Designing a nanobody against a TusA family sulfurtransferase

The target is a sulfurtransferase TusA family protein from Tissierellia bacterium.

Target sequence: MMEVDVRGLSCPEPVMQVAAAIRSGAEEIVVLLSEAHSVANVKNYAIEHGYRVREATKGFDYLLTLEK

Starting nanobody, numbered sequentially along the chain: QVQLQESGGGLVQAGGSLRLSCAASGNTSNILRIGWYRQAPGKERELVASISISGRTYYADSVKGRFTISRDNAKNTVYLQMNSLKPEDTAVYYCAALALFGGVVDSLKEEAYPYWGQGTQVTVSS

All structures and binding outcomes here are computed predictions, not measurements.

1. The first candidate carries the binder swaps p.Asp106Asn/p.Ser107Arg, both in the CDR3 loop. Asp106 rests against target Met2, while Ser107 hydrogen-bonds to the backbone of target Met1 and touches Glu3. All told, the candidate is predicted to bind more weakly than the starting design, which remains the incumbent, or best so far. It has no reliable modelled position on the target, perhaps because arginine is too long for a spot where the backbones meet.

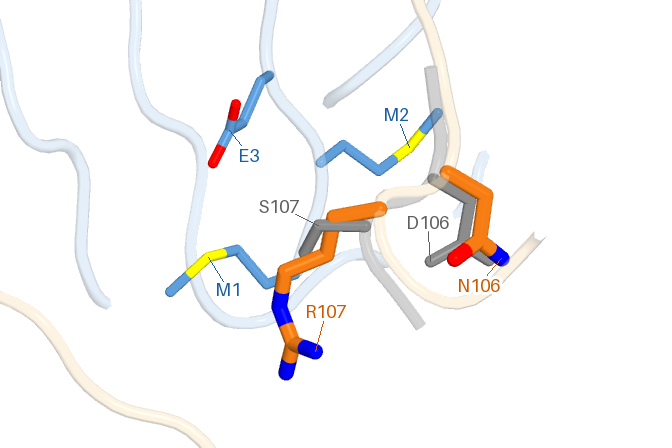
Close-up of p.Asp106Asn/p.Ser107Arg, with old side chains gray, new ones orange, and target Met1, Met2 and Glu3 blue. Each close-up shows one of several predicted models, with close polar atoms joined by dashes; the discussion ignores those that don't recur across predictions.

2. Next comes p.Ile53Leu/p.Asp106Tyr. Ile53 in CDR2 lies against target Lys58 and Leu63, and Asp106 against target Met2. Set against the incumbent, the candidate is expected to bind less tightly. Its placement is uncertain. Leucine preserves the hydrophobic character, so its different branching or the bulky tyrosine may be responsible.

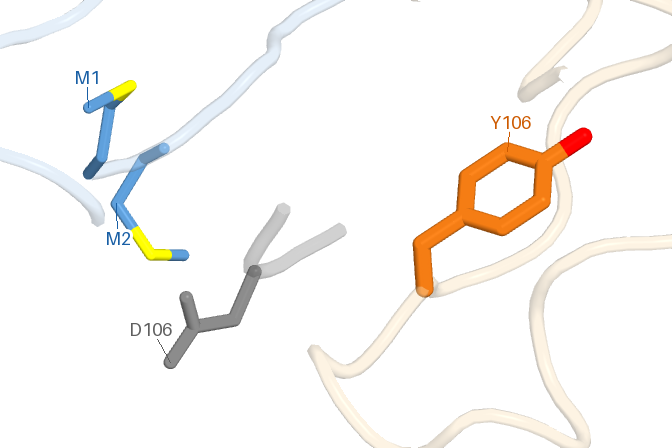
The p.Asp106Tyr swap, overlaid on the earlier pose, beside target Met1 and Met2.

3. Consider p.Ser54Asn/p.Gly103Tyr/p.Leu108Met. Ser54 in CDR2 contacts target Leu63; in CDR3, Gly103 makes a backbone hydrogen bond with target Asp5, and Leu108 grazes target Met1. This candidate underperforms the incumbent in predicted binding. No dependable pose emerges. Glycine allows backbone shapes that other residues resist, so tyrosine may disturb the pairing with Asp5.

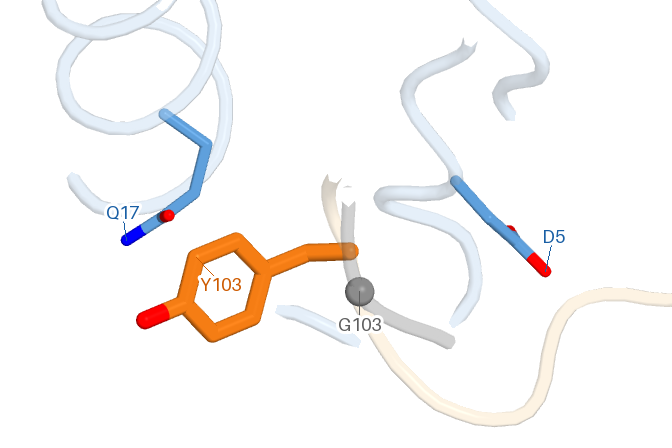
The p.Gly103Tyr swap with target Asp5 and Gln17.

4. In p.Phe101Gly/p.Asp106Phe, CDR3 exchanges Phe101, which brushes target Asp5, and Asp106, which touches target Met2. The predicted effect is to weaken binding. The new contacts are unclear, but glycine could loosen the loop, and phenylalanine could leave a hydrophobic ring exposed to water.

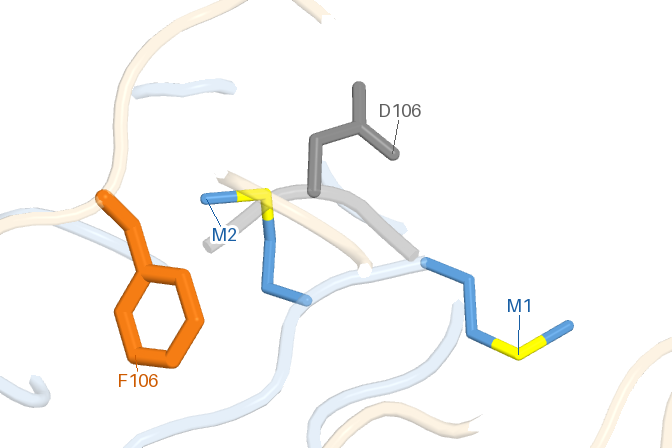
The p.Asp106Phe swap, overlaid on the earlier pose, beside target Met1 and Met2.

5. Now take p.Arg33Tyr/p.Leu98Thr/p.Gly102Pro/p.Leu108Tyr. Arg33 in CDR1 lies against target Met1 and forms a salt bridge with Glu3. In CDR3, Leu98 touches that same glutamate, the Gly102 backbone hydrogen-bonds to target Asp5, and Leu108 skims target Met1. Overall, computed binding is weaker. The candidate cannot be placed reliably. Tyrosine lacks the charge for a salt bridge and proline lacks a backbone NH, and either could matter.

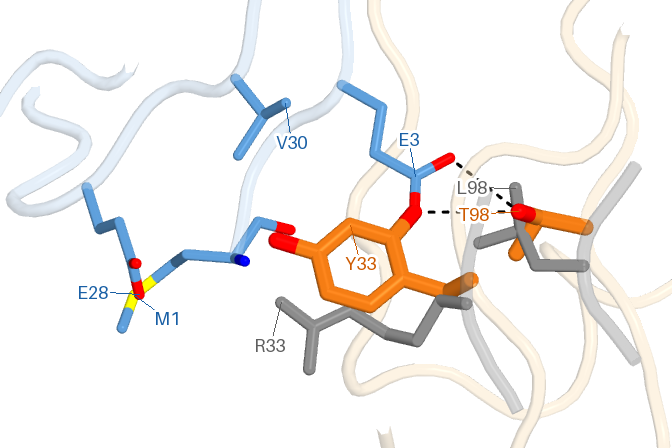
The p.Arg33Tyr/p.Leu98Thr swaps with target Met1, Glu3, Glu28 and Val30.

6. The swaps p.Leu32Phe/p.Leu98Gly/p.Leu100Thr/p.Phe101Tyr span CDR1 and CDR3. Binder Leu32 lightly touches the target's Glu3 and Leu32. Leu98 meets target Glu3, Leu100 covers target Glu3, Val4 and Asp5, and Phe101 grazes that aspartate. Compared with the incumbent, this is the weaker predicted binder. Its pose is unresolved; shrinking the CDR3 leucines plausibly removes packing along the target strand.

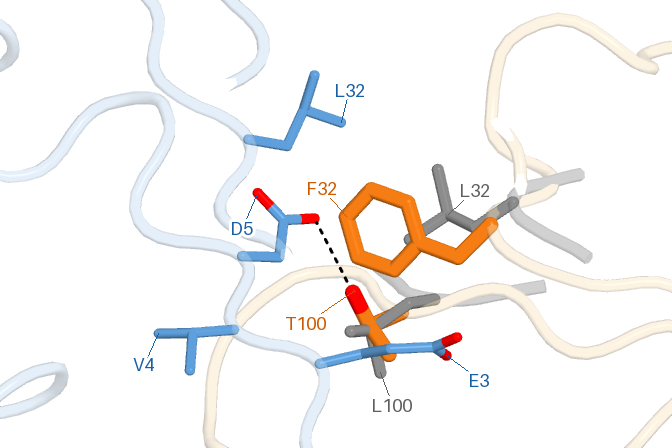
The p.Leu32Phe/p.Leu100Thr swaps with target Glu3, Val4, Asp5 and Leu32.

7. The next candidate is p.Asn30Leu/p.Arg33Phe/p.Phe101Tyr/p.Asp106Glu. Asn30 in CDR1 hydrogen-bonds to target Arg7, Arg33 pairs with target Glu3, Phe101 brushes target Asp5, and Asp106 contacts target Met2. It falls short of the incumbent in modelled binding. With no trustworthy pose, the missing positive charge at position 33 is only a suspect.

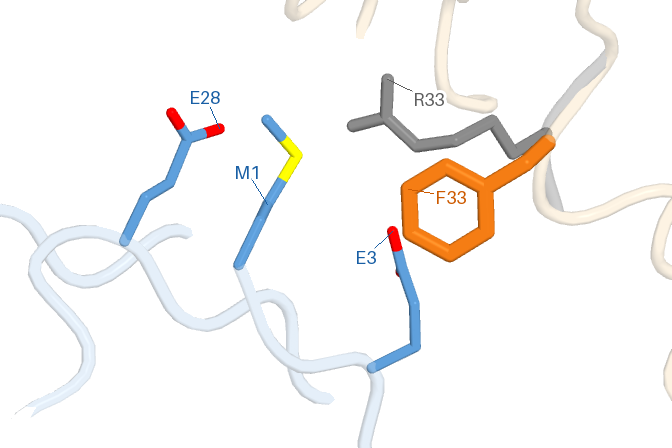
The p.Arg33Phe swap, overlaid on the earlier pose, with target Met1, Glu3 and Glu28.

8. With p.Phe101Tyr/p.Val104Ile, both changes fall in CDR3, where Phe101 skims target Asp5 and Val104 sits against target Val4. These swaps are predicted to strengthen binding, and the candidate becomes the incumbent. Tyr101 still only grazes Asp5, whereas Ile104 keeps the Val4 contact and reaches Gln17 on a target helix. Isoleucine's extra carbon probably fills space between strand and helix, although its effect cannot be separated from the tyrosine's.

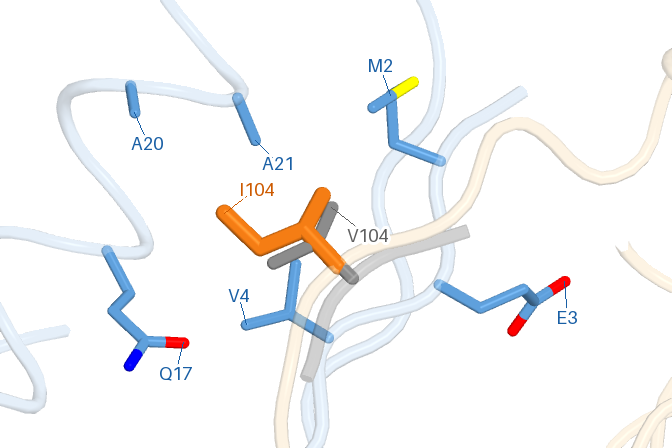
The p.Val104Ile swap with target Val4, Gln17, Ala20 and Ala21.

9. Onto this design go p.Ser54Gln/p.Arg56Ile/p.Ile104Asp/p.Asp106Tyr. Arg56 in CDR2 forms salt bridges with target Glu28 and Glu67. Ser54 touches target Leu63, Ile104 target Val4 and Gln17, and Asp106 target Met2. All told, predicted binding is far weaker. No clear pose is found, but putting a charged aspartate against hydrophobic Val4 is likely to be costly.

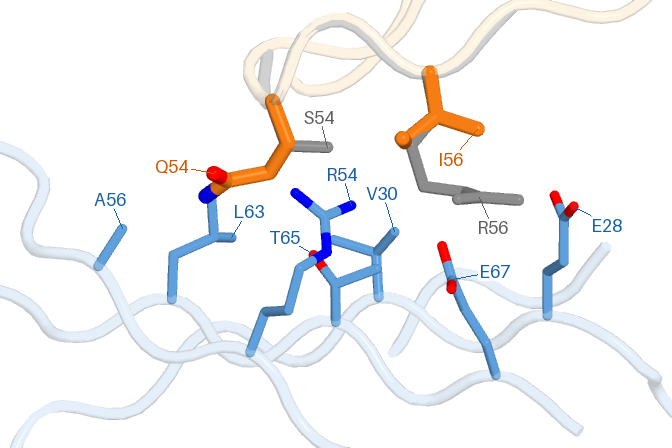
The p.Ser54Gln/p.Arg56Ile swaps, overlaid on the earlier pose, with target Glu28, Arg54, Leu63, Thr65 and Glu67.

10. Consider p.Arg33Tyr/p.Gly102Asn/p.Ser107Arg. Each original residue makes a polar link to the target: Arg33 to Glu3, Gly102 to Asp5, and Ser107 to Met1. Beside the incumbent, the candidate is expected to bind far less tightly. Its contacts cannot be assigned. Net charge is unchanged, which suggests that an arginine's location may matter more than its mere presence.

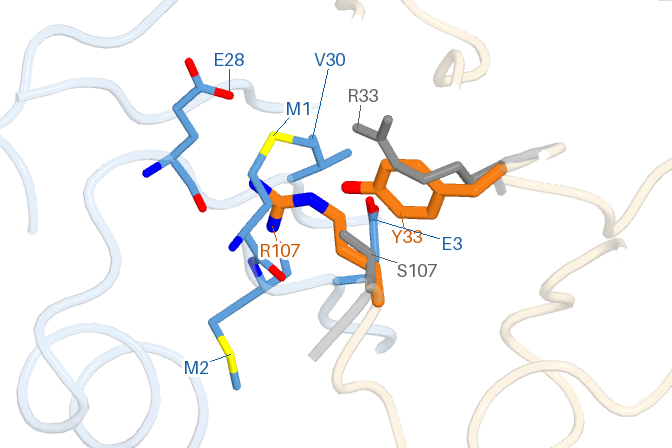
The p.Arg33Tyr/p.Ser107Arg swaps, overlaid on the earlier pose, with target Met1, Met2, Glu3 and Glu28.

11. Next is p.Ser29Trp/p.Arg33Tyr/p.Leu98Asn. Ser29 in CDR1 hydrogen-bonds through its backbone to target Lys58, while Arg33 and Leu98 converge on target Glu3. This candidate trails the incumbent by a wide margin in predicted binding. Its placement is doubtful, possibly because Glu3 loses a charge partner and a packing partner together.

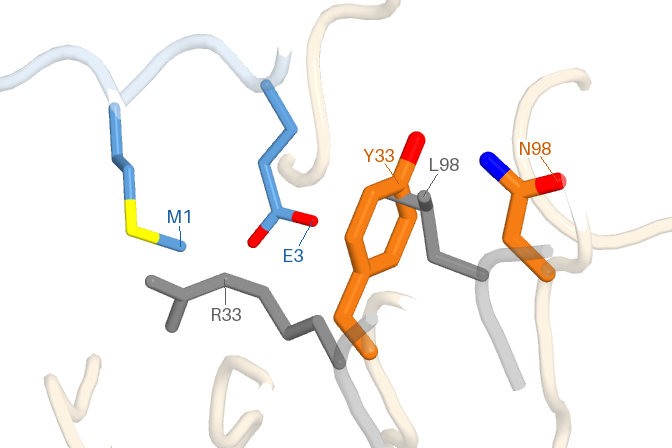
The p.Arg33Tyr/p.Leu98Asn swaps with target Met1 and Glu3.

12. Now take p.Arg56Gly/p.Leu108Ser. Arg56 pairs with target Glu28 and Glu67, touches target Thr65 and lies near target Arg54; Leu108 grazes target Met1. The computed effect is stronger binding, and both swaps are kept. Gly56 only brushes Glu28, and Ser108 still skims Met1. Elsewhere, binder Ser54 gains contact with Thr65, and binder Ser107 a hydrogen bond to target Glu3. Exposed salt bridges often contribute little, so relief from repulsion by Arg54 may outweigh their loss, though Ser108 could also help.

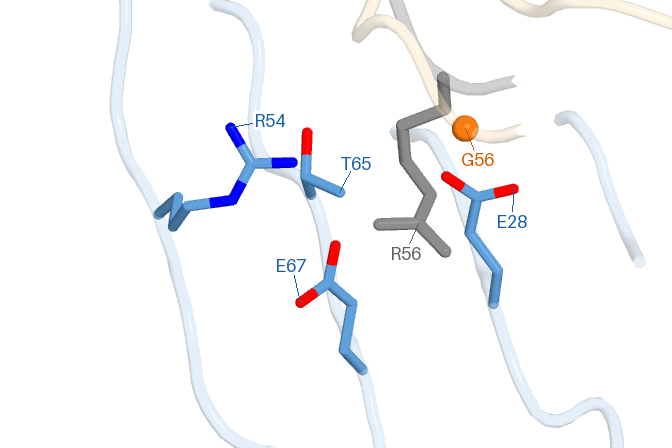
The p.Arg56Gly swap with target Glu28, Arg54, Thr65 and Glu67.

13. The candidate p.Leu32Asn/p.Ile34Thr/p.Pro114Asn alters CDR1 and CDR3. Binder Leu32 brushes the target's Glu3 and Leu32, while Ile34 and Pro114 make no lasting contact. Altogether, it is predicted to bind more strongly and becomes the incumbent. Asn32 just reaches Glu3, and the other two positions still lack steady contact. The contacts do not explain the gain.

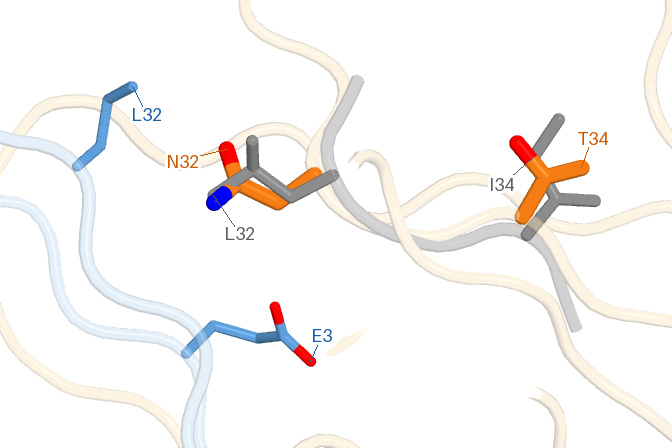
The p.Leu32Asn/p.Ile34Thr swaps with the target's Glu3 and Leu32.

14. Next come p.Thr28Val/p.Asn30Asp/p.Ala99Val/p.Ser107Ala. Thr28 in CDR1 and Ala99 in CDR3 have no stable target partner. Asn30 hydrogen-bonds to target Arg7, and Ser107 to target Met1 and Glu3. Against the incumbent, this is the tighter predicted binder, and all four swaps carry forward. Val28, Asp30 and Val99 make no persistent contact. Ala107 gives up serine's side-chain hydrogen bonds, but keeps the backbone pairing with Met1 and nestles against that residue. A small nonpolar group may suit this spot, though no single swap can take the credit.

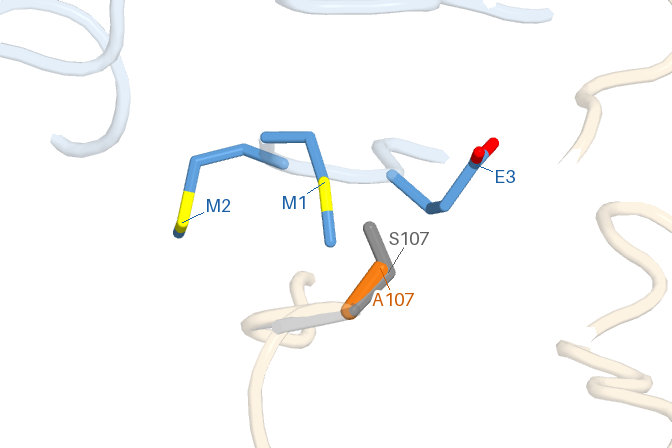
The p.Ser107Ala swap with target Met1, Met2 and Glu3.

15. In p.Leu100Lys/p.Ala107Asn, the outgoing Leu100 lies along target Glu3, Val4 and Asp5, and Ala107 against target Met1. The candidate greatly underperforms the incumbent in modelled binding. No reliable pose results. Lysine might seem a good partner for those acidic residues, but leucine's packing may matter more, or asparagine may crowd Met1.

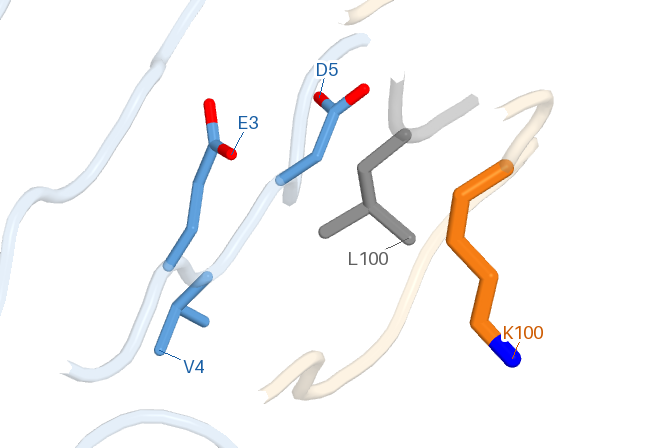
The p.Leu100Lys swap with target Glu3, Val4 and Asp5.

16. Consider p.Ser54Leu/p.Ile104Gln. Ser54 now rests on target Thr65, and Ile104 on target Val4 and Gln17. The swaps are predicted to weaken binding sharply. Leu54 contacts target Leu63 instead, while Gln104 touches target Met2 and Val4 and hydrogen-bonds to the Gln17 backbone. That bond may not repay the cost of moving an amide from water into hydrophobic surroundings, and leucine may also displace CDR2.

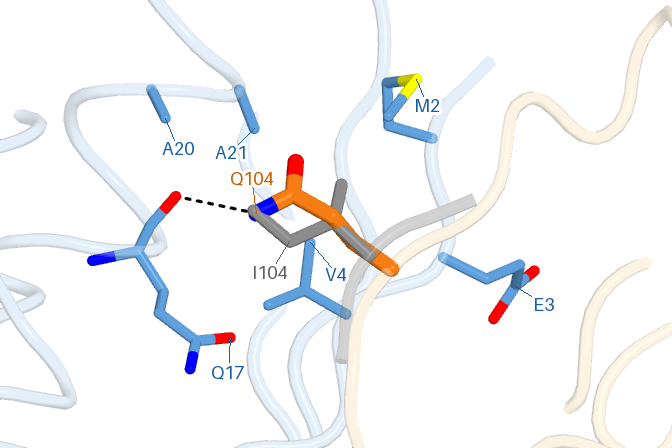
The p.Ile104Gln swap with target Met2, Val4, Gln17, Ala20 and Ala21.

17. With p.Ser54Phe/p.Tyr58Trp, both changes lie in CDR2, where Ser54 meets target Thr65 and Tyr58 meets target Met1. All told, the candidate is expected to bind far more weakly. Yet Phe54 spreads across target Val30, Ala56, Leu63, Leu64 and Thr65, and Trp58 retains Met1. More contact need not mean a better fit: either larger side chain could strain the rest of the interface.

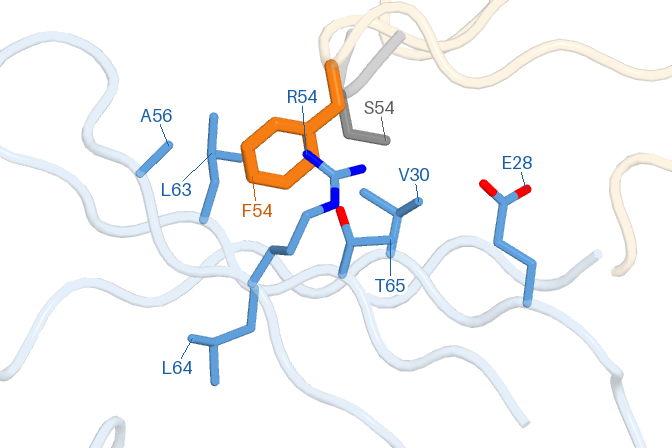
The p.Ser54Phe swap with target Val30, Ala56, Leu63, Leu64 and Thr65.

18. Now take p.Ser52Glu/p.Ile53Met/p.Leu100Tyr/p.Asp106Tyr. Ser52 in CDR2 skims target Glu3, Glu28 and Val30, and Ile53 contacts target Lys58 and Leu63. Leu100 and Asp106 lie along the target's first strand. Relative to the incumbent, predicted binding is much weaker. The pose is uncertain, but a glutamate beside the target's glutamates probably brings repulsion.

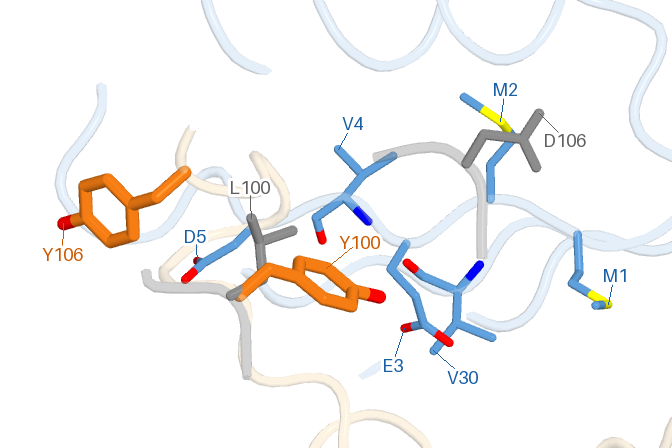
The p.Leu100Tyr/p.Asp106Tyr swaps, overlaid on the earlier pose, with target Met1 through Asp5.

19. The next candidate is p.Arg33Phe/p.Gly56Asn/p.Val105Lys/p.Ser108Val. Arg33 now forms salt bridges with target Glu3 and Glu28, and Val105 in CDR3 pairs backbones with Glu3. Gly56 grazes target Glu28, and Ser108 target Met1. This candidate falls far below the incumbent in computed binding. It has no dependable placement; the loss of Arg33's charge and disturbed backbone pairing at position 105 are both plausible causes.

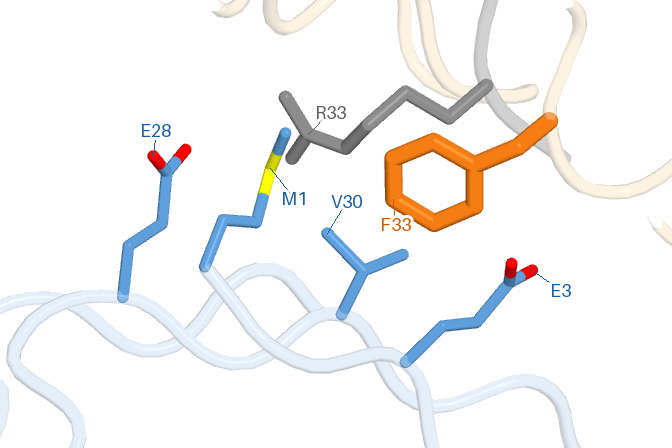
The p.Arg33Phe swap with target Met1, Glu3, Glu28 and Val30.

The best design is candidate 14, which also inherits the swaps of candidates 8, 12 and 13. Its interface is modelled with confidence, and its predicted binding is far better than that of the start.

Final sequence: QVQLQESGGGLVQAGGSLRLSCAASGNVSDINRTGWYRQAPGKERELVASISISGGTYYADSVKGRFTISRDNAKNTVYLQMNSLKPEDTAVYYCAALVLYGGIVDASKEEAYNYWGQGTQVTVSS

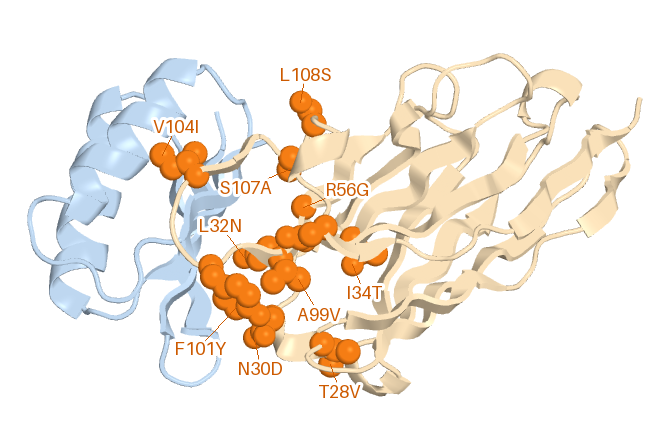
The final complex, with the target pale blue, the binder pale orange, and side chains that differ from the start as orange spheres.

The predictions favor a binder whose CDR3 runs along target Met1 to Asp5, held by backbone hydrogen bonds from Gly102, Gly103, Val105 and Ala107. Aliphatic side chains supply the packing: leucine at binder positions 98 and 100, isoleucine at 104, and a small alanine at 107. Binder Arg33 provides positive charge for target Glu3 and Glu28, while Tyr58 and Asp106 rest on target Met1 and Met2 respectively. To one side, binder Ser29 and Ile53 engage target Lys58, with Ile53 also covering Leu63, and small residues are favored at binder positions 54 and 56.

The predictions disfavor aromatic replacements for binder Arg33, larger residues at 54 or 107, polar or charged residues at 100 or 104, and replacement of Asp106 or the glycines at 102 and 103. Every candidate combines several swaps, so each of these preferences is an inference about its position.